# Mutational analysis of a nanobody designed against Leifsonia phosphoglycerate mutase

The target was phosphoglycerate mutase from Leifsonia, a member of an enzyme family that interconverts 3- and 2-phosphoglycerate. The binder was a nanobody of 124 residues. All structures and outcomes described here came from computational prediction, and none from experiment.

Target sequence: MTSSPTRFLLVRHGETDWNRQGRVQGHTDIPLNDLGRAQALAAADVLSSAEPTRIIASPLGRAAETAAIITEAIGGPAVETEADFIEMQYGEAEGAVWQDIRHLYSDGVVPGAEARPAVLERSTAALRRLAAESTGTVIVASHGGVINGLTRHTTSPDEFPGSADNGSITEFAVSGSDIRFVGRTRIDAAVNVEA

Starting nanobody: QVQLVESGGGLVQAGGSLTLSCVASGRTSGIVATGWFRQAPGKEREFVAAIGRKRGYTNYADSVKGRFTISRDDAKNTVYLQMNSLKPEETAVYYCAAFVLLRSGGNNEIKIYWGQGTQVTVSS

Backbone model:
Amino acid sequence: MTSSPTRFLLVRHGETDWNRQGRVQGHTDIPLNDLGRAQALAAADVLSSAEPTRIIASPLGRAAETAAIITEAIGGPAVETEADFIEMQYGEAEGAVWQDIRHLYSDGVVPGAEARPAVLERSTAALRRLAAESTGTVIVASHGGVINGLTRHTTSPDEFPGSADNGSITEFAVSGSDIRFVGRTRIDAAVNVEA
Amino acid sequence: QVQLVESGGGLVQAGGSLTLSCVASGRTSGIVATGWFRQAPGKEREFVAAIGRKRGYTNYADSVKGRFTISRDDAKNTVYLQMNSLKPEETAVYYCAAFVLLRSGGNNEIKIYWGQGTQVTVSS
Repeated sequence: MTSSPTRFLLVRHGETDWNRQGRVQGHTDIPLNDLGRAQALAAADVLSSAEPTRIIASPLGRAAETAAIITEAIGGPAVETEADFIEMQYGEAEGAVWQDIRHLYSDGVVPGAEARPAVLERSTAALRRLAAESTGTVIVASHGGVINGLTRHTTSPDEFPGSADNGSITEFAVSGSDIRFVGRTRIDAAVNVEA
Repeated sequence: QVQLVESGGGLVQAGGSLTLSCVASGRTSGIVATGWFRQAPGKEREFVAAIGRKRGYTNYADSVKGRFTISRDDAKNTVYLQMNSLKPEETAVYYCAAFVLLRSGGNNEIKIYWGQGTQVTVSS
């Protein structure tokens, strides 16, 4: 017996000052900046017709506040917290400007960082569990590491839409163990004005 | 594309009030949110307030909460910023910004379009 896929709309939290500065955040809990709140509001308006049955957030404040803005704006359900959607832990790299330190990690290993397969394992397990427990549409506020890992896992290199921007919405359809990338709404805070 | 025209700026004494207007024209059906940003000389452009298109949800910078109010008149395609209890440090060029959803066969994008700005000067 098969059921209809559960629709997951994963929102990368809005911009923080560390995003703007290119600084690695991981589990360091940097709050949304003012543009980040505007991004969350724009995402909420896009999501206004989704009618989610659940809204879930990573426990980090930037994701939780993104979810709170969304649910208040759309009149949605209370925000639930799910630890399995927390950002990748980046160990000793947290707080550094990545471009300045990336040469120190040419083997791809950052001491104290979470392994990328572990991030993928917990996030896919969470999606499958939530799909079994939920109907309709579920909104999840999460992070670049989580969303990009899920997206790479569910697309071929030719189909990969690029890294998720702050405030972007990535859709997955989940049925049983199957997780399928559906599409993305990007957000670009740097769009120039044209006369 | 969307064109935005701000008005209502000017000189005001500290503690005074001004109302800014932003009129949108062109392909306005894609606007999902409209907001105000400001830029003081020598500083980065900063967010002030935004209002959502469909449900009218508002969000404010912490520095202006309780003093500024954003609203809209859909019939006129206009968004207003009522600024009360103005402080000298709020002297800046105020820019209207529209967050526009662009749909392209499953590759959607929200782009931000900017107006030319209106000067607000708050004298002490």

The site comprised a helical face, including target Ala38, Leu41, Ala42 and Asp45, and a neighbouring strand and loop near the C-terminus. Initially, CDR1 and CDR2 lay against the helices, while CDR3 paired its backbone with the target between Arg184 and Asp188. Numbering is sequential along each chain and follows no antibody scheme. Every mutation was made in the nanobody, and each variant was compared with the incumbent, the best design up to that point.

1. Mutating valine 32 to isoleucine in CDR1 and isoleucine 112 to tyrosine in CDR3 made predicted binding weaker. Binder Ile32 touched target Ala42 and Asp45, as valine had. Binder Tyr112 kept the contact with target Ala189, reached Leu35 and Asp188, and formed backbone hydrogen bonds with Asp188 and Ala190. These gains may have been offset by binder Glu44 approaching the like-charged target Asp17. The starting design remained the incumbent.

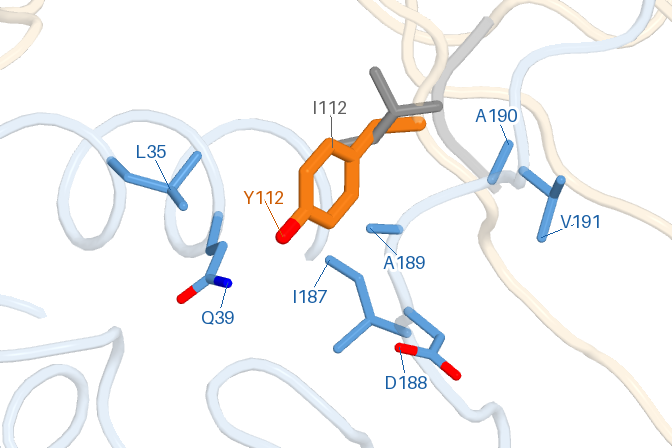
Isoleucine 112 to tyrosine near target Leu35, Asp188, Ala189 and Ala190, with the old side chain gray, the new one orange and target residues blue. Only one of the repeated predictions is pictured each time, with dashes for its possible hydrogen bonds; a bond that most other predictions lack is treated as absent in the text.

2. With isoleucine 112 changed to lysine and tyrosine 113 to asparagine, the variant came out behind in the prediction. Binder Ile112 had rested against target Ala189, and its CDR3 neighbour Tyr113 had only grazed target Val193. The variant could not be placed reliably, so its contacts were unknown. Polar side chains may have suited these nonpolar partners poorly, and neither was kept.

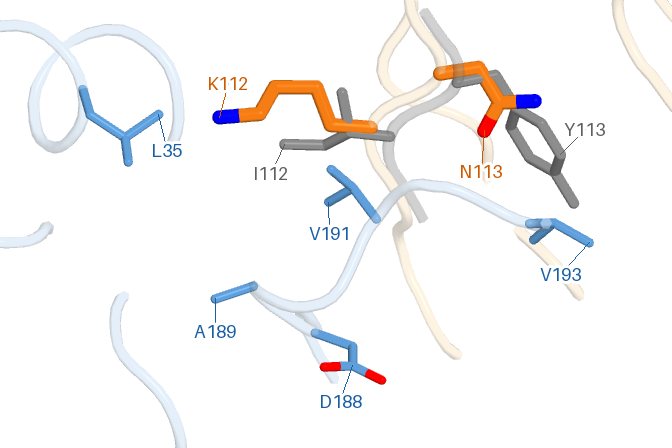
Isoleucine 112 to lysine and tyrosine 113 to asparagine, with target Leu35, Ala189 and Val193.

3. Lysine 54 to threonine in CDR2, together with phenylalanine 99 to tryptophan in CDR3, gave much stronger predicted binding. Binder Thr54 retained the backbone hydrogen bond to target Asp45 and added hydrogen bonds to Asp45 and Ser48, a polar pair well suited to a short hydroxyl side chain. Binder Trp99 still covered target Ala38 and Ala42, but its larger ring also reached Ile187, spanning helix and strand. Binder Arg53 gained a salt bridge with target Asp45. Either mutation could have driven the improvement, and both entered the new incumbent.

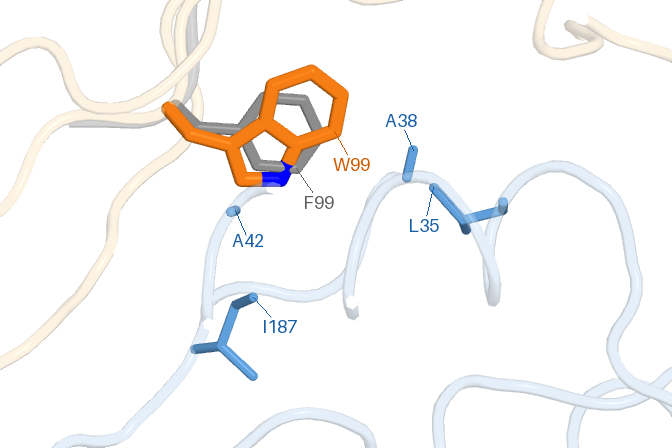
Phenylalanine 99 to tryptophan among target Leu35, Ala38, Ala42 and Ile187.

4. Computed binding went down sharply when arginine 55 was changed to tyrosine and tyrosine 57 to isoleucine, both in CDR2. Binder Arg55 had hydrogen-bonded to the backbone of target Ala73, whereas Tyr55 merely lay against Ser48, Ala73 and Ile74. Binder Ile57 kept target Leu41 and Ala73 but lost the tyrosine's hydrogen bond to Glu72. The Arg53 salt bridge and the Thr54 bond to target Ser48 also disappeared. The loss of polar contacts probably explained the setback, and the variant was discarded.

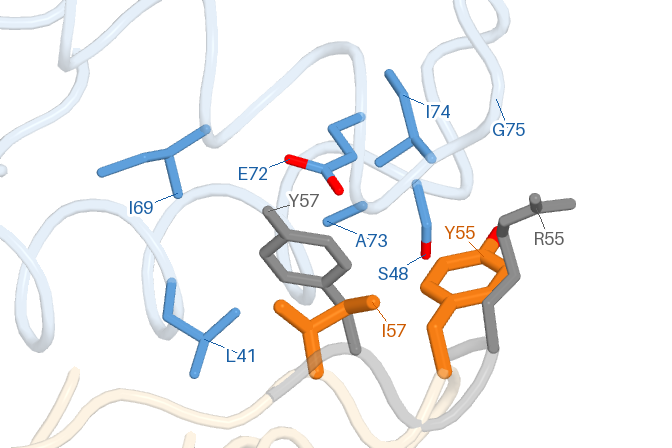
Arginine 55 to tyrosine and tyrosine 57 to isoleucine beside target Leu41, Ser48, Glu72, Ala73 and Ile74.

5. A variant combining alanine 33 to leucine in CDR1 with alanine 50 to proline in CDR2 fell behind in the prediction. Both alanines had been marginal to the interface. Binder Leu33 now met target Ala38, Leu41 and Ala42, and binder Pro50 met Leu41, but Arg53 and Thr54 lost their backbone hydrogen bonds to target Asp45. Proline's constrained backbone or leucine's bulk may have displaced CDR2. The incumbent stood.

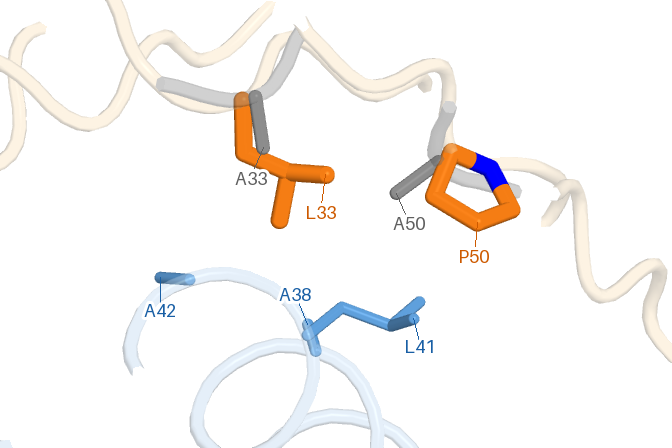
Alanine 33 to leucine and alanine 50 to proline facing target Ala38, Leu41 and Ala42.

6. Arginine 55 to lysine, made alone, weakened predicted binding. The arginine had bonded to the backbone of target Ala73 and leaned on Ile74, while lysine only brushed Ala73 and Gly75. Some framework contacts with the target's tail were lost too. Since the charge was unchanged, the reach and hydrogen-bonding geometry of the guanidinium group probably mattered at this helix end. Arginine was retained.

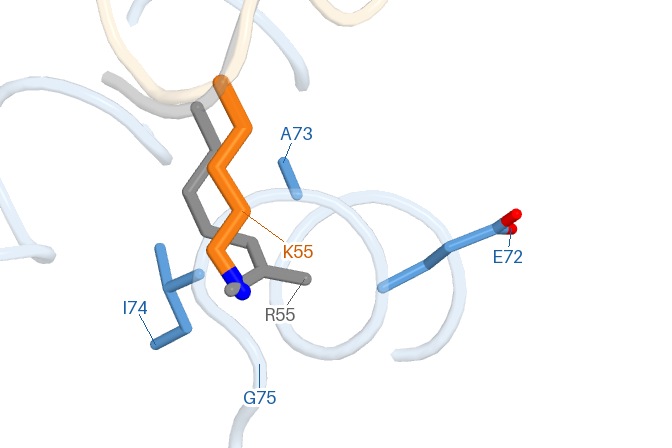
Arginine 55 to lysine near target Glu72, Ala73, Ile74 and Gly75.

7. Threonine 54 to isoleucine, paired with isoleucine 110 to aspartate in CDR3, left the variant far behind in the prediction. No dependable complex emerged, and the variant was dropped. Isoleucine lacked the hydroxyl that binder Thr54 had offered target Asp45 and Ser48. Aspartate would have put a charge where binder Ile110 had nestled among target Val46, Thr185 and Ile187. Either mismatch could have been responsible.

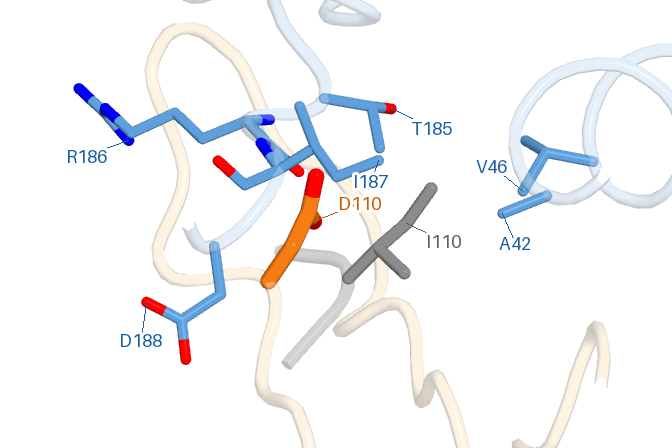
Isoleucine 110 to aspartate, overlaid on the earlier design's pose, with target Val46, Thr185 and Ile187.

8. Predicted binding was much weaker with glycine 52 changed to arginine in CDR2 and isoleucine 110 to leucine. The variant's position on the target was again uncertain. Binder Gly52 had been just within reach of target Leu41, where arginine may have been too large. Leucine preserved the hydrophobicity of binder Ile110, but its different branching may have fitted poorly against target Val46 and Ile187. The effects could not be separated, and neither mutation was adopted.

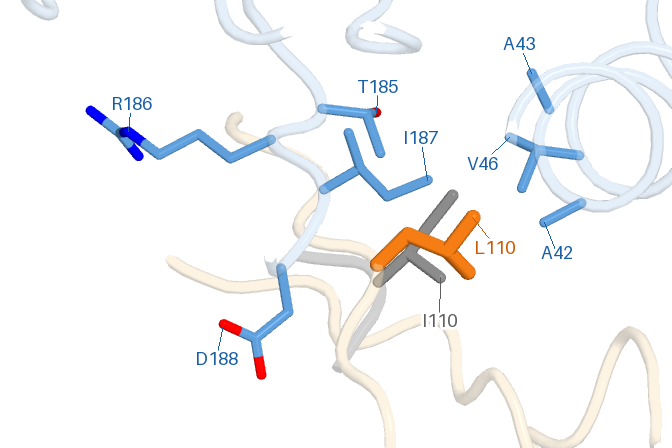
Isoleucine 110 to leucine, superimposed on the earlier design's pose, with target Ala42, Val46, Thr185 and Ile187.

9. When valine 32 to isoleucine was combined with arginine 55 to lysine, computed binding dropped steeply. The model found no reliable arrangement, leaving unknown the fate of binder Val32's contacts with target Ala42 and Asp45 and of Arg55's bond to Ala73. Lysine alone had cost less, suggesting that the extra bulk at position 32 added to the penalty. The incumbent was unchanged.

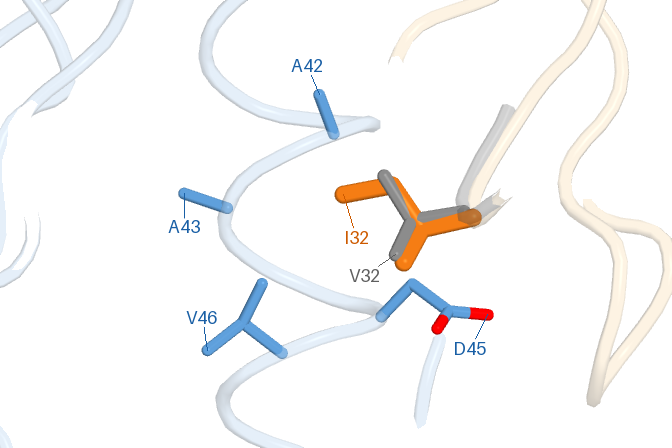
Valine 32 to isoleucine, laid over the earlier design's pose, beside target Ala42, Asp45 and Val46.

10. Valine 32 to isoleucine with asparagine 107 to histidine in CDR3 also came out far behind in the prediction. Binder Asn107 had only skimmed target Arg184 and Arg186, and the variant gave no trustworthy structure to explain the loss. Every variant containing Ile32 had fared worse, consistent with limited room against the target helix, although that mutation was never isolated. Both were set aside.

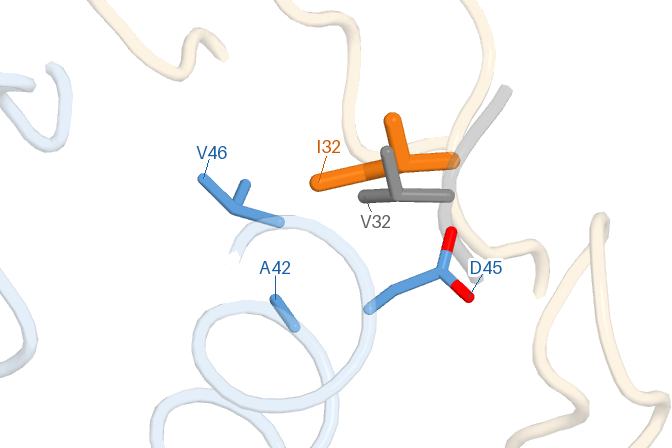
Valine 32 to isoleucine next to target Ala42, Asp45 and Val46.

11. Returning tryptophan 99 to phenylalanine while mutating asparagine 108 to serine in CDR3 greatly weakened predicted binding. The smaller ring still touched target Ala38 and Ala42 but no longer reached Ile187. Binder Ser108 preserved the asparagine's contact with target Thr185 and backbone bond with Arg186. The result fitted a useful bridging role for tryptophan, though serine may have contributed. The incumbent kept both its residues.

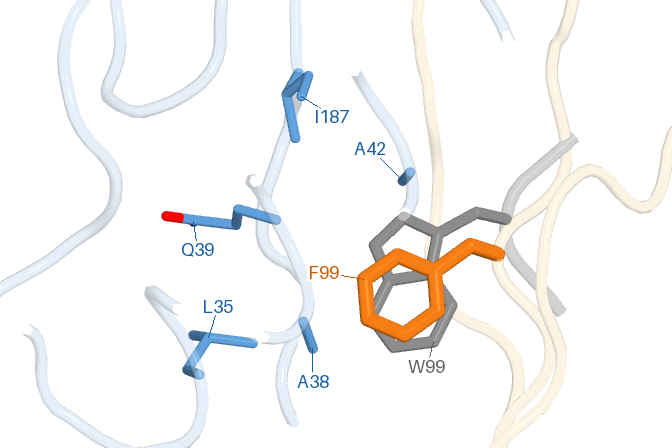
Tryptophan 99 to phenylalanine with target Leu35, Ala38, Ala42 and Ile187.

12. Computed binding went down with asparagine 108 to threonine alone. Like asparagine, threonine lay against target Thr185 and bonded through its backbone to Arg186, so the local contacts did not explain the result. More distant contacts were lost, including that of binder Phe37 with target Ala190, perhaps reflecting a small shift of the nanobody. Asparagine stayed.

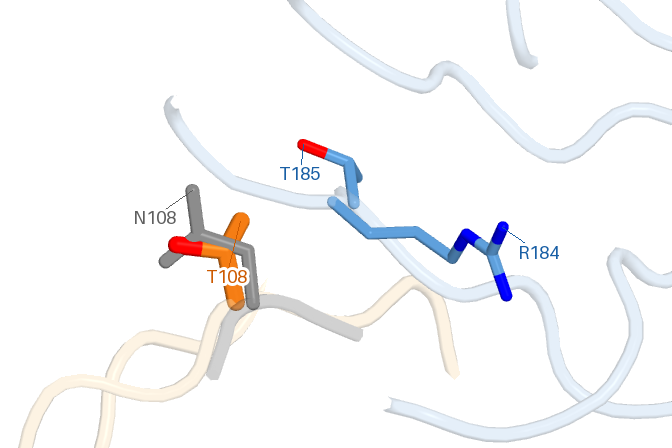
Asparagine 108 to threonine beside target Arg184 and Thr185.

13. Glycine 52 to threonine, together with glycine 106 to arginine in CDR3, came out ahead in the prediction. Both glycines had made scant contact. Binder Thr52 settled against target Leu41 and Asp45. Binder Arg106 formed a salt bridge with target Glu159, lay against Phe181, hydrogen-bonded to the backbone of Phe181 and Val182, and paired its own backbone with Arg184. These additions apparently outweighed the loss of the Arg53 salt bridge and the Thr54 bond to target Ser48. Their separate contributions were unresolved, and both passed into the new incumbent.

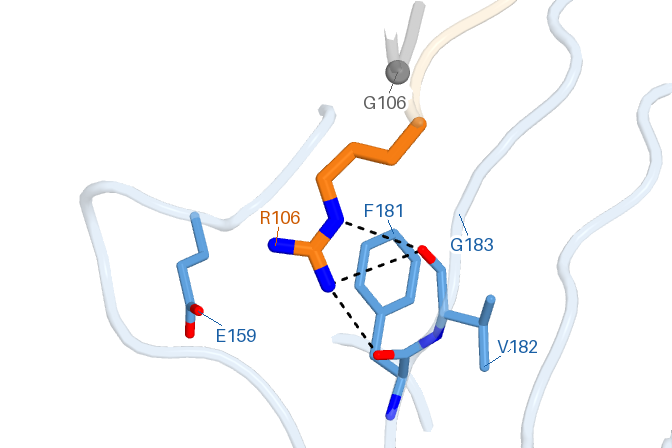
Glycine 106 to arginine with target Glu159, Phe181, Val182 and Gly183.

14. The single mutation isoleucine 110 to glutamate made predicted binding far weaker. Binder Glu110 kept the backbone bonds with target Arg186 and Asp188 and still touched Val46 and Ile187, exchanging Thr185 for Ala42. With the backbone pairing intact, the likely cost was burying a carboxylate in a nonpolar pocket, in keeping with the aspartate variant. Isoleucine was retained.

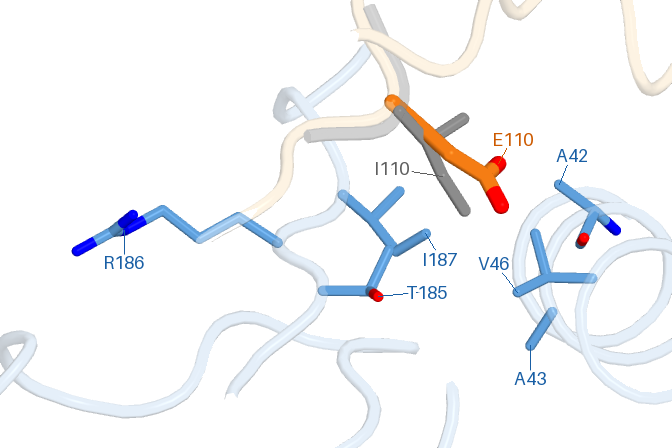
Isoleucine 110 to glutamate among target Ala42, Val46, Thr185 and Ile187.

15. Threonine 54 to serine and asparagine 107 to leucine left computed binding essentially unchanged. Binder Ser54 maintained the hydrogen bonds to target Asp45 but gave up contact with Ser48. Binder Leu107, like asparagine, stayed at the fringe near target Pro161 and Arg184. Unless opposing effects cancelled, a small hydroxyl residue sufficed at 54 and position 107 tolerated leucine. The incumbent was kept.

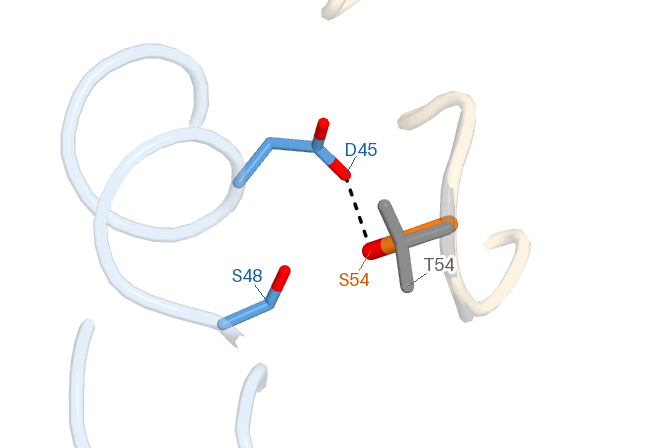
Threonine 54 to serine beside target Asp45 and Ser48.

16. With alanine 33 mutated to methionine, predicted binding was stronger. Alanine had made no consistent contact, whereas binder Met33 covered target Ala38, Leu41 and Ala42, while binder Trp99 relinquished Ala38. Leucine had reached the same residues in variant 5, so methionine's flexible, unbranched chain may have fitted better, or the accompanying proline may have caused that earlier loss. This variant became the incumbent.

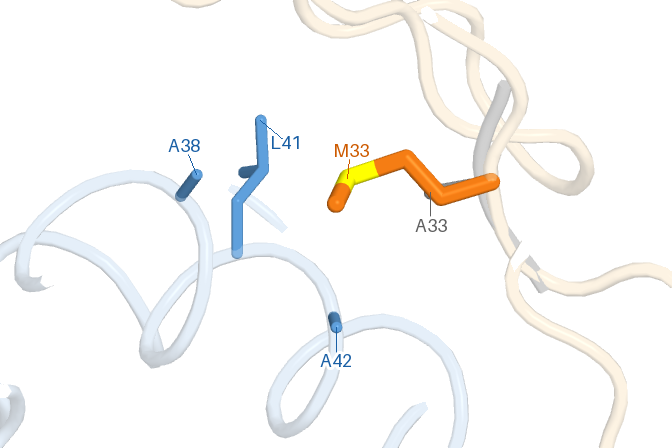
Alanine 33 to methionine against target Ala38, Leu41 and Ala42.

The best design overall therefore differed from the start by Met33, Thr52, Thr54, Trp99 and Arg106. Its predicted binding was far stronger than the starting nanobody's, and its interface was modelled with confidence.

Final nanobody: QVQLVESGGGLVQAGGSLTLSCVASGRTSGIVMTGWFRQAPGKEREFVAAITRTRGYTNYADSVKGRFTISRDDAKNTVYLQMNSLKPEETAVYYCAAWVLLRSGRNNEIKIYWGQGTQVTVSS

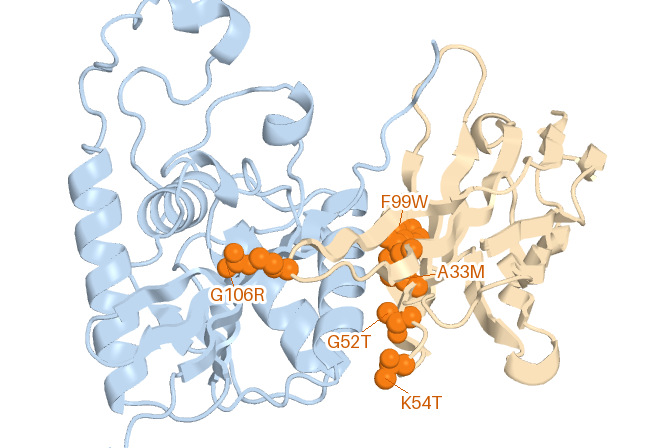
The final complex, with the target pale blue, the nanobody pale orange and side chains that differ from the start as orange spheres.

Taken together, the predictions favored hydrophobic coverage of the helical face, bordered by specific polar contacts. Target Ala38, Leu41 and Ala42 were best served by methionine at binder position 33, alongside tryptophan at 99. Target Asp45 suited a small hydroxyl residue at 54, with threonine at 52 nearby. The helix end from target Glu72 to Ile74 favored arginine at 55 and, less certainly, tyrosine at 57. Along the strand, the preferred design combined backbone pairing with isoleucine at 110 against target Val46 and Ile187, asparagine at 108, and arginine at 106 reaching target Glu159.

The predictions most clearly disfavored a negative charge at binder position 110, lysine at 55 and threonine at 108. Isoleucine at 32, proline at 50, arginine at 52, leucine at 110 and polar replacements at 112 and 113 also warranted caution, although each was tested only alongside another mutation.